# Side-chain changes in a minibinder against a GAF domain-containing protein

The target is a GAF domain-containing protein from Catellatospora sp. TT07R-123.

Target sequence: MRSTVRFARVLFSAHSASVFLHRPDSETLVLEATSEQYADSILGIEMPSSQGIAGWVFQTGESIIADELDTAPQFSRDVAEKTGYLPRCILATPLETDGVVFGVVEVLDPTTPIVDSMQTLELLQELSRQCCSSLAALNVLNDDMVGSRFSLERLLQHVKYLSSLEDPAAQDFLRALESATDAYVRR

Starting binder: SYDHLTEEEKIVEMVKVLFRMLVVEGEINIIKAIIRVVKKHIKKAKAVKKKSGAHKKFIKALEAFLADLKEILAELEEEQEELFETLEAIGAAN

Predicted structure:
């Protein structure tokens, strides 16, 4: 997610870009990633999944360019003030897979020439698809850009040594390690 | 230098950097997940009163693993920042 927000900020020459993810348990959107300079102070901020531009995009599944924020009923000034920046223009698109919206990408104050609003939205929508496919991209690029041979060998040596220990705590650790890594590694 | 690129060529180069950034980010996330498990098990193992040489050996093995994981993470985070700098240089070129 961090790569996506940094890429979007540069692509649109924006003030910032952010990713919100839906938390079903509380019906909130959580700020998962941001290109803001104060990222540590605002990461994890939660808002109702119906609030603001992000909430509108999440609820409707539709993309938006909001450049008249004083008159936009979807805009929440309280959310903007909480993050410490009041934008003039917001681009937003849903993150979805299999027709289910699970989050939102927002871009604040893009400065690229927006001669064609549809072209701008298409770029943001394509970026959102790349965000959703990041694990698949990791697998495809694994041969040229991933995993220094040196670093992988050192990790494997540690795991091999730990697996040779007869202490039951070592076996408990190895099971926890395997469980924690299954979601990130497919082959 | 990227100043000789057309706008289309700049986008192509930015996309190449994006793929590298996604790979490095994935690696960072995996390493951080492993570090969390190692730290949790070090804390758990140290909470047991010091009883056996085998248990001390296990703790030492986890501490050595953690040290190498932190070194790898620092290298990956440095690479991530270099990629961001490259991305910004492409975006600013003209």
């Amino acid at each position: 997610m961090r790569s996506t927000v940094r890429f979007a900020r540069v692509l649109f020459s924006a003030h910032s870009a952010s990713v919100f993810l839906h938390r079903p348990d509380s019906e909130t959107l959580v700020l998962e990633a941001t290109s803001e300079q104060y990222a540590d102070s605002i990461l994890g901020i939660e808002m109702p999944s119906s609030q603001g531009i992000a909430g509108w995009v999440f609820q409707t599944g539709e993309s938006i360019i909001a450049d008249e924020l004083d008159t936009a009923p979807q805009f929440s000034r309280d959310v903007a003030e909480k993050t410490g920046y009041l934008p003039r223009c917001i681009l937003a698109t849903p993150l979805e897979t299999d027709g289910v919206v699970f989050g939102v990408v927002e871009v604040l104050d893009p400065t690229t020439p927006i001669v064609d609003s549809m072209q701008t939205l298409e770029l943001l929508q394509e970026l959102s698809r790349q965000c959703c496919s990041s694990l698949a991209a990791l697998n495809v690029l694994n041969d040229d850009m991933v995993g220094s041979r040196f670093s992988l060998e050192r990790l494997l040596q540690h795991v091999k040594y730990l697996s040779s220990l007869e202490d039951p705590a070592a076996q408990d650790f190895l099971r926890a390690l395997e469980s924690a890594t299954d979601a990130y590694v497919r082959r | 230098s990227y100043d000789h690129l057309t706008e289309e060529e700049k986008i192509v180069e930015m996309v190449k950097v994006l793929f590298r950034m996604l790979v490095v980010e994935g690696e960072i996330n995996i390493i951080k997940a492993i570090i969390r498990v190692v730290k949790k098990h070090i804390k758990k193992a140290k909470a047991v009163k010091k009883k056996s040489g085998a248990h001390k050996k296990f703790i030492k093995a986890l501490e050595a693993f953690l040290a190498d994981l932190k070194e790898i993470l620092a290298e990956l985070e440095e690479e991530q920042e270099e990629l961001f700098e490259t991305l910004e240089a492409i975006g600013a070129a003209n």

All structures and outcomes here are computed rather than measured, and real binding may differ.

1. What happens when the binder changes V to K at position 38, H to N at 55 and A to H at 64? V38 packs against target F173, H55 hydrogen-bonds to target D167, and A64 grazes target H158. Prediction: binding is far less likely, and the starting design remains the parent. No reliable pose emerges, though charge beside F173's hydrophobic ring may be costly.

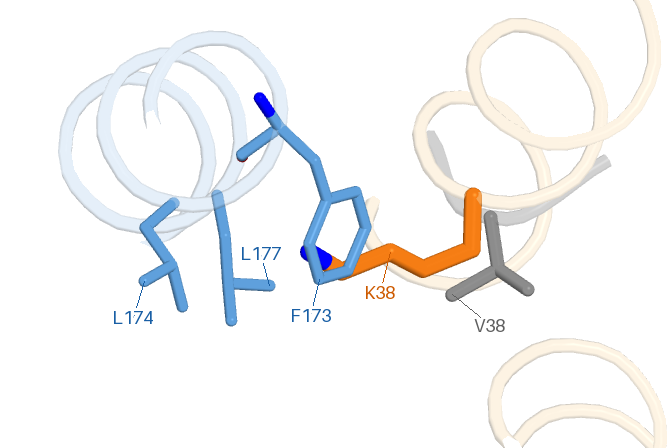
V to K at 38, overlaid on the parent's pose near target F173 and L177, with the old side chain gray, the new orange and target residues blue. The close-ups each come from a single predicted structure, whose polar contacts are dashed; only those that persist from model to model count as bonds in the text.

2. What about E to T at position 25, I to T at 34 and F to L at 65? E25 hydrogen-bonds to the target's first three residues, I34 meets its L177 and T181, and F65 its L155, H158, L162 and F173. Prediction: a weaker binder is expected. The model cannot place this candidate reliably, leaving the cause open.

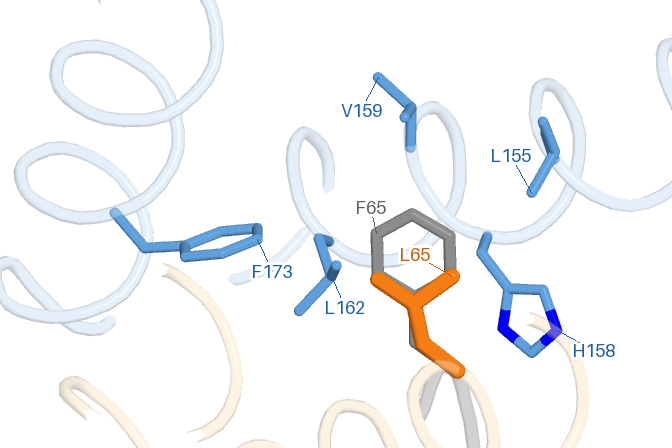
F to L at 65, overlaid near target L155, H158 and F173.

3. How do I to Y at position 31, A to Y at 64 and F to H at 84 fare? I31 and A64 only brush target L155 and H158, while F84 rests against target R6. Prediction: the changes are expected to hurt. There is no dependable pose to explain why.

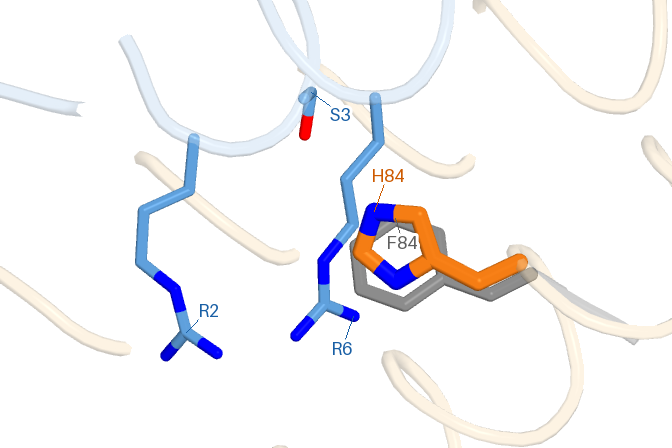
F to H at 84, overlaid near target R2 and R6.

4. What does E to R at position 27 do? This glutamate, on the binder's first helix, hardly reaches target V146. Prediction: modelled affinity increases greatly, and this candidate becomes the parent. R27 hydrogen-bonds to the backbone of target V140 and N142 and lies against V140 and F150. Arginine likely suits this loop because its long side chain can donate hydrogen bonds to backbone carbonyls.

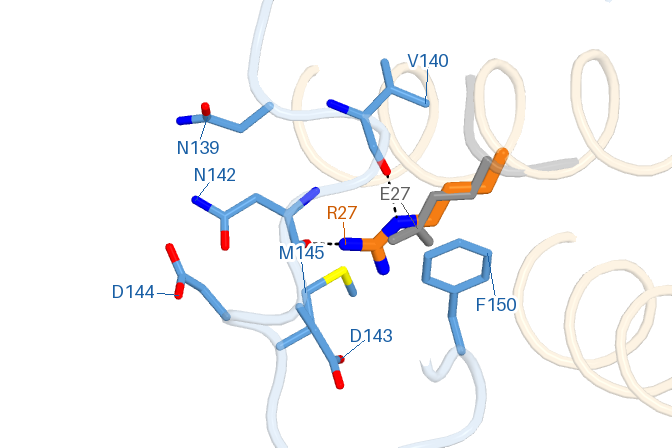
E to R at 27, beside target V140, N142 and F150.

5. What follows from E to Y at position 88? E88 forms a salt bridge with target R9. Prediction: the complex is strongly destabilized in the model. Y88 touches target V10 instead, and binder Q80 loses its hydrogen bond to target R2. The new packing apparently cannot replace the charge pair.

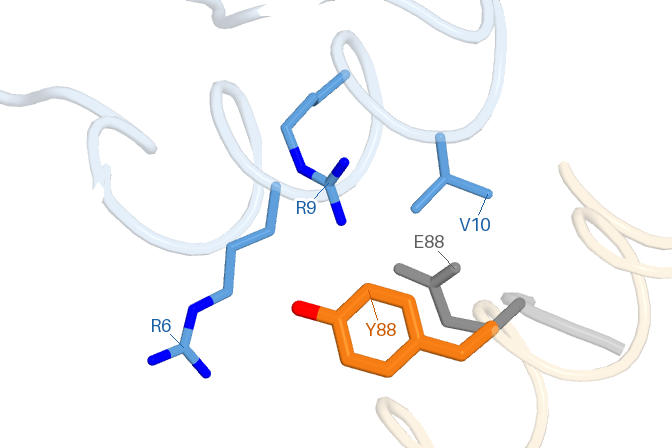
E to Y at 88, beside target R9 and V10.

6. What about R to T at position 27 with F to Y at 58? R27 holds the target loop, while F58 nestles among target L162, L165, A169 and F173. Prediction: computed affinity decreases. Y58 keeps its neighbors and adds a hydrogen bond to the A169 backbone, but T27 retains only target F150. Losing the loop bonds is a plausible cause.

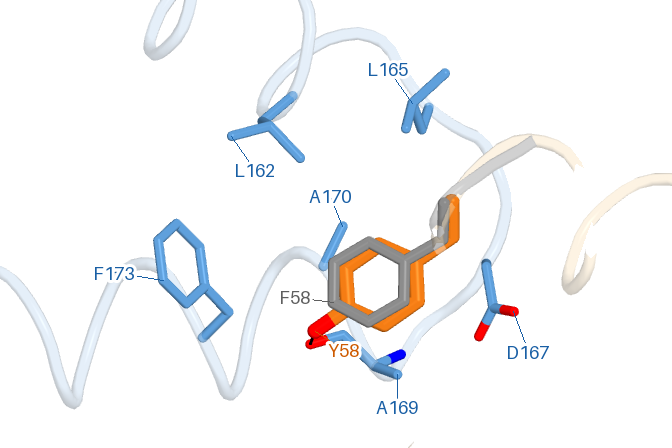
F to Y at 58, among target L162, A169 and F173.

7. How does the binder take N to M at position 29 and I to F at 31? N29 touches target Y184, and I31 touches target F150 and L155. Prediction: binding becomes less likely. The Y184 and L155 contacts survive, but binder positions 27, 31 and 76 all lose F150, perhaps because the new ring disturbs their packing.

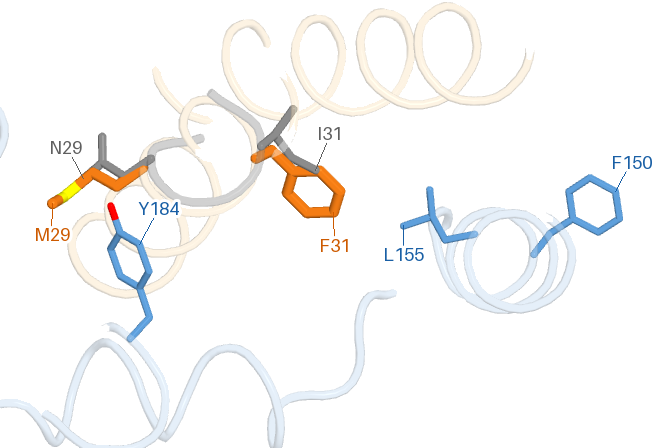
I to F at 31 and N to M at 29, with target F150, L155 and Y184.

8. What comes of M to F at position 14, E to A at 25 and L to I at 87? M14 and L87 share target F7 and V10, and E25 bonds to the target's N-terminus. Prediction: this candidate is expected to bind more weakly. F14 keeps only target L11, A25 and I87 make no consistent contact, and binder R27 loses its bonds to the loop backbone. Any of the three could contribute.

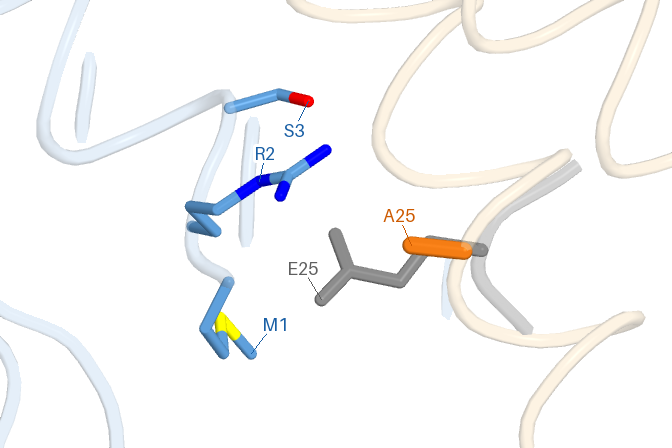
E to A at 25, beside target M1, R2 and S3.

9. What about V to L at position 38, L to H at 76 and Q to K at 80? The original residues meet target F173, F150 and R2, respectively, the last through a hydrogen bond. Prediction: modelled affinity falls sharply. L38 and H76 keep their partners, but K80 disengages, possibly repelled by the positive R2.

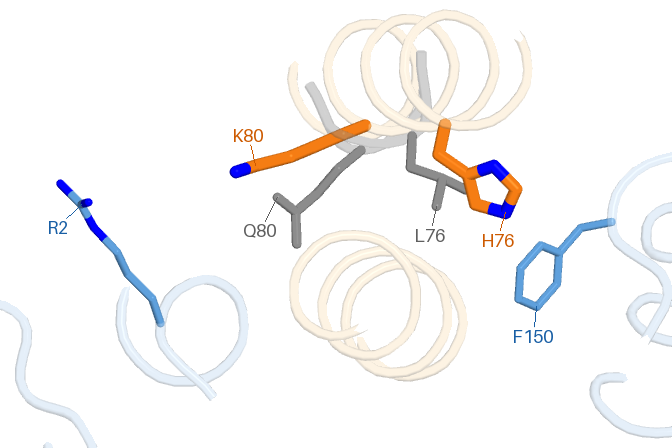
L to H at 76 and Q to K at 80, with target F150 and R2.

10. What does M to F at position 14 do alone? M14 lies against target F7, V10 and L11. Prediction: it is expected to hurt badly. F14 finds no steady partner, and binder M21 loses target S3 as contacts shift elsewhere. A rigid ring may fit this helix surface less well than flexible methionine.

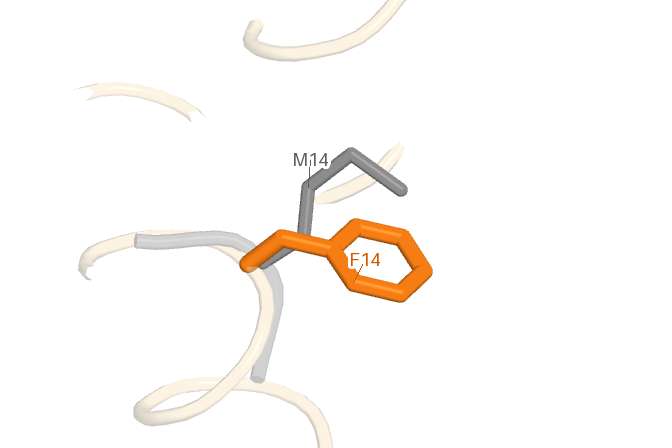
M to F at 14, with the parent overlaid on the candidate's pose.

11. How do F to R at position 19 and L to D at 69 fare? The old side chains only skim target L135 and L155, respectively. Prediction: the pair stabilizes the modelled complex and is carried forward. Neither new residue makes much contact, although binder E79 gains target S148. The contacts do not clearly explain the improvement.

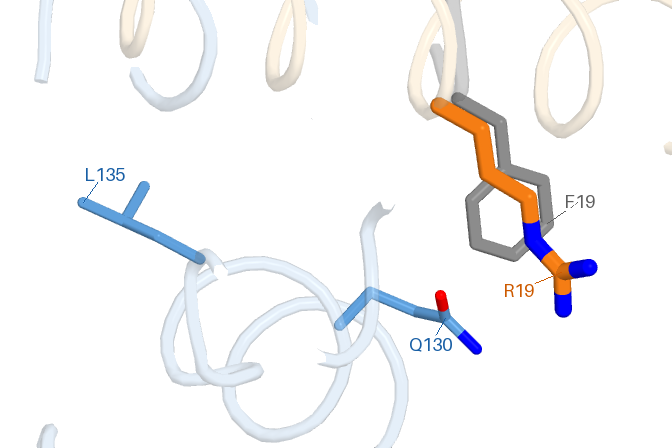
F to R at 19, near target Q130 and L135.

12. What happens with L to Y at position 18, I to M at 30 and F to D at 84? L18 touches target F7, I30 target L141 and Y184, and F84 target R2 and R6. Prediction: a stronger binder is expected, and it becomes the parent. Y18 spans target S3, F7, C131 and S134 and hydrogen-bonds to T4. M30 adds target F150, and D84 forms salt bridges with both arginines. Fuller packing and matched charges may both help, but no change is isolated.

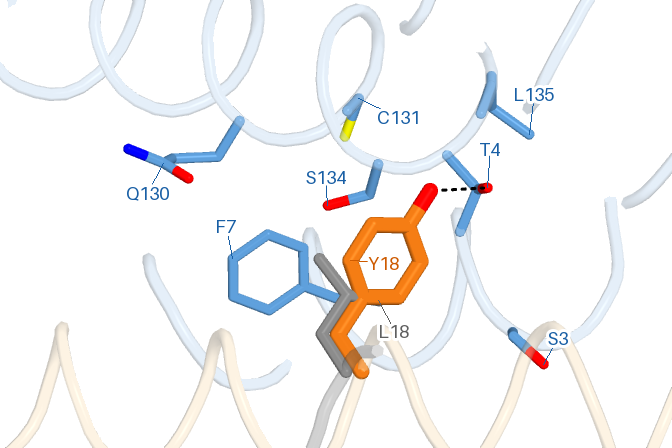
L to Y at 18, among target T4, F7, C131 and S134.

13. What about F to L at positions 58 and 65? Both rings contact target L162 and F173, among others. Prediction: computed affinity is about unchanged, so the parent stays. Both leucines lose L162, but L58 keeps target L165, A169 and A170, and L65 keeps target H158 and F173. Smaller hydrophobic side chains seem sufficient here.

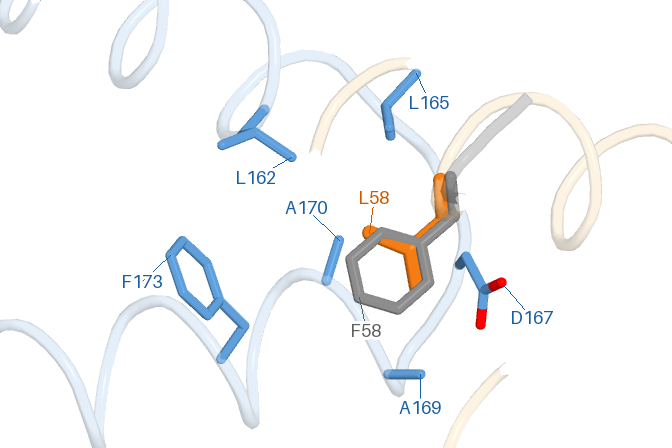
F to L at 58, near target L165, A169 and A170.

14. What results from E to R at position 25, N to E at 29 and A to L at 61? E25 bonds to the target's N-terminal backbone, N29 meets its Y184, and A61 its Y161 and L162. Prediction: binding is much less likely. E29 and L61 preserve those contacts, but R25 loses the hydrogen bonds. Backbone NH groups at a helix start favor an acceptor, which may explain arginine's poor fit.

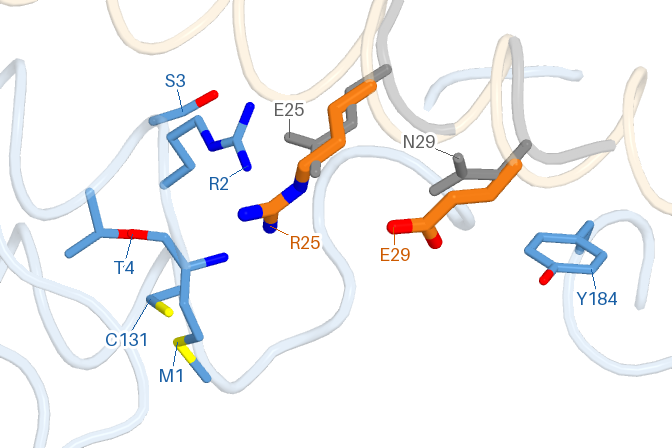
E to R at 25 and N to E at 29, with target M1, S3 and Y184.

15. How about E to I at position 25, E to Q at 71 and L to R at 76? E25 caps the target's first helix, E71 pairs with target R154, and L76 touches target F150. Prediction: a much weaker binder is expected. R76 keeps F150, Q71 trades the salt bridge for a hydrogen bond, and I25 cannot form the cap. Removing the two acidic groups probably contributes.

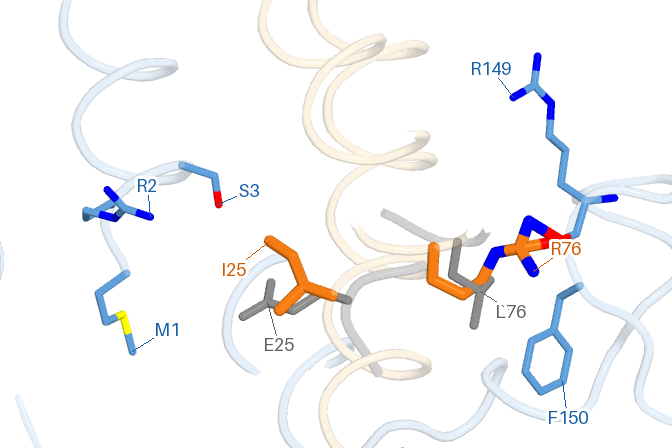
E to I at 25 and L to R at 76, with target S3 and F150.

16. What do R to Q at position 19 and R to N at 27 do? In this parent, R19 hydrogen-bonds to target S133 and S134, and R27 supplements its loop bonds with a salt bridge to target D143. Prediction: modelled affinity decreases. Q19 bonds to target Q130 instead, while N27 keeps only target F150 and is probably too short to bridge the loop.

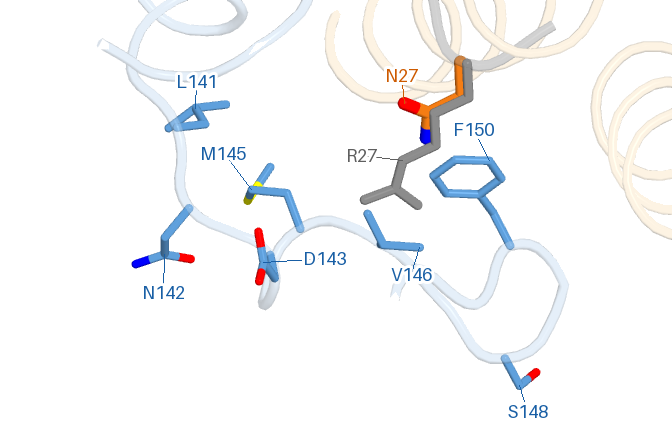
R to N at 27, near target N142, D143 and F150.

17. What about R to Y at position 20 and K to Y at 57? R20 rests on target M145, and K57 grazes target Y161 and L165. Prediction: the changes are expected to hurt. Neither tyrosine gains a partner, binder L22 and V23 lose target L138, and binder R27 loses its bond to target V140, suggesting an indirect cost.

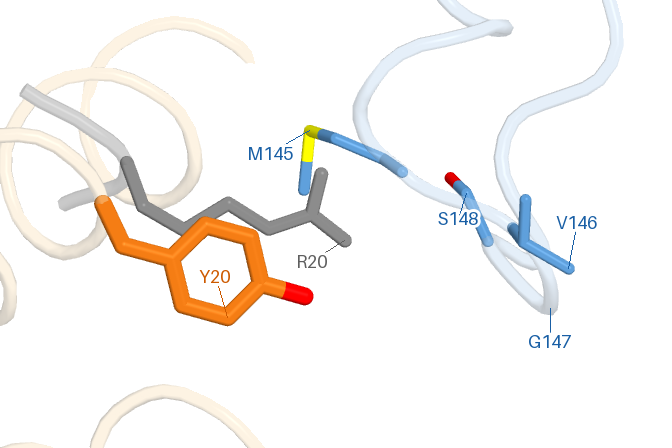
R to Y at 20, beside target M145.

The best design by prediction is candidate 12, expected to bind far more strongly than the start. It carries forward Y18, R19, R27, M30, D69 and D84.

Final binder: SYDHLTEEEKIVEMVKVYRRMLVVEGRINMIKAIIRVVKKHIKKAKAVKKKSGAHKKFIKALEAFLADDKEILAELEEEQEELDETLEAIGAAN

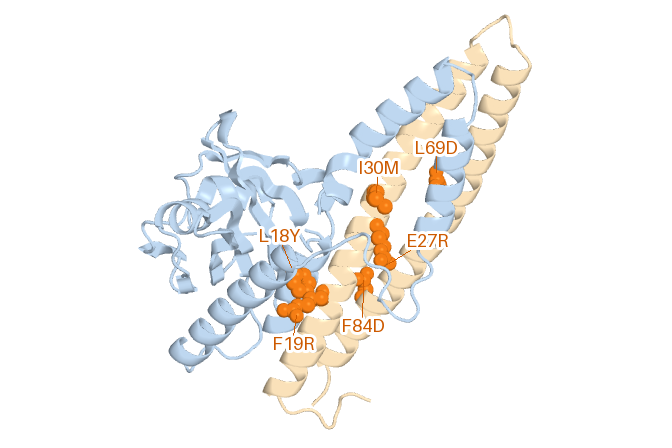
The final complex, with the target pale blue, the binder pale orange and changed side chains as orange spheres.

The predictions favor a binder with two polar anchors: arginine at 27 for the target loop around V140 to D143, and glutamate at 25 for the target's N-terminal backbone. The arginine's benefit appears on its own, whereas E25 is only replaced alongside other changes, always unfavorably. Acidic residues at 84 and 88 complement target R2, R6 and R9. Binder Y18, M30 and D84 are supported as a group, as are R19 and D69.

Hydrophobic packing carries much of the remaining modelled interface. Binder M14, Y18 and L87 cover target F7, binder M30, I31 and L76 surround target F150, and binder V38, F58 and F65 meet target F173, with leucine tolerated at 58 and 65. The predictions argue against phenylalanine at 14 and tyrosine at 88. Less directly, they also disfavor shorter side chains at 27, aromatic rings at 31, and lysine at 38 or 80.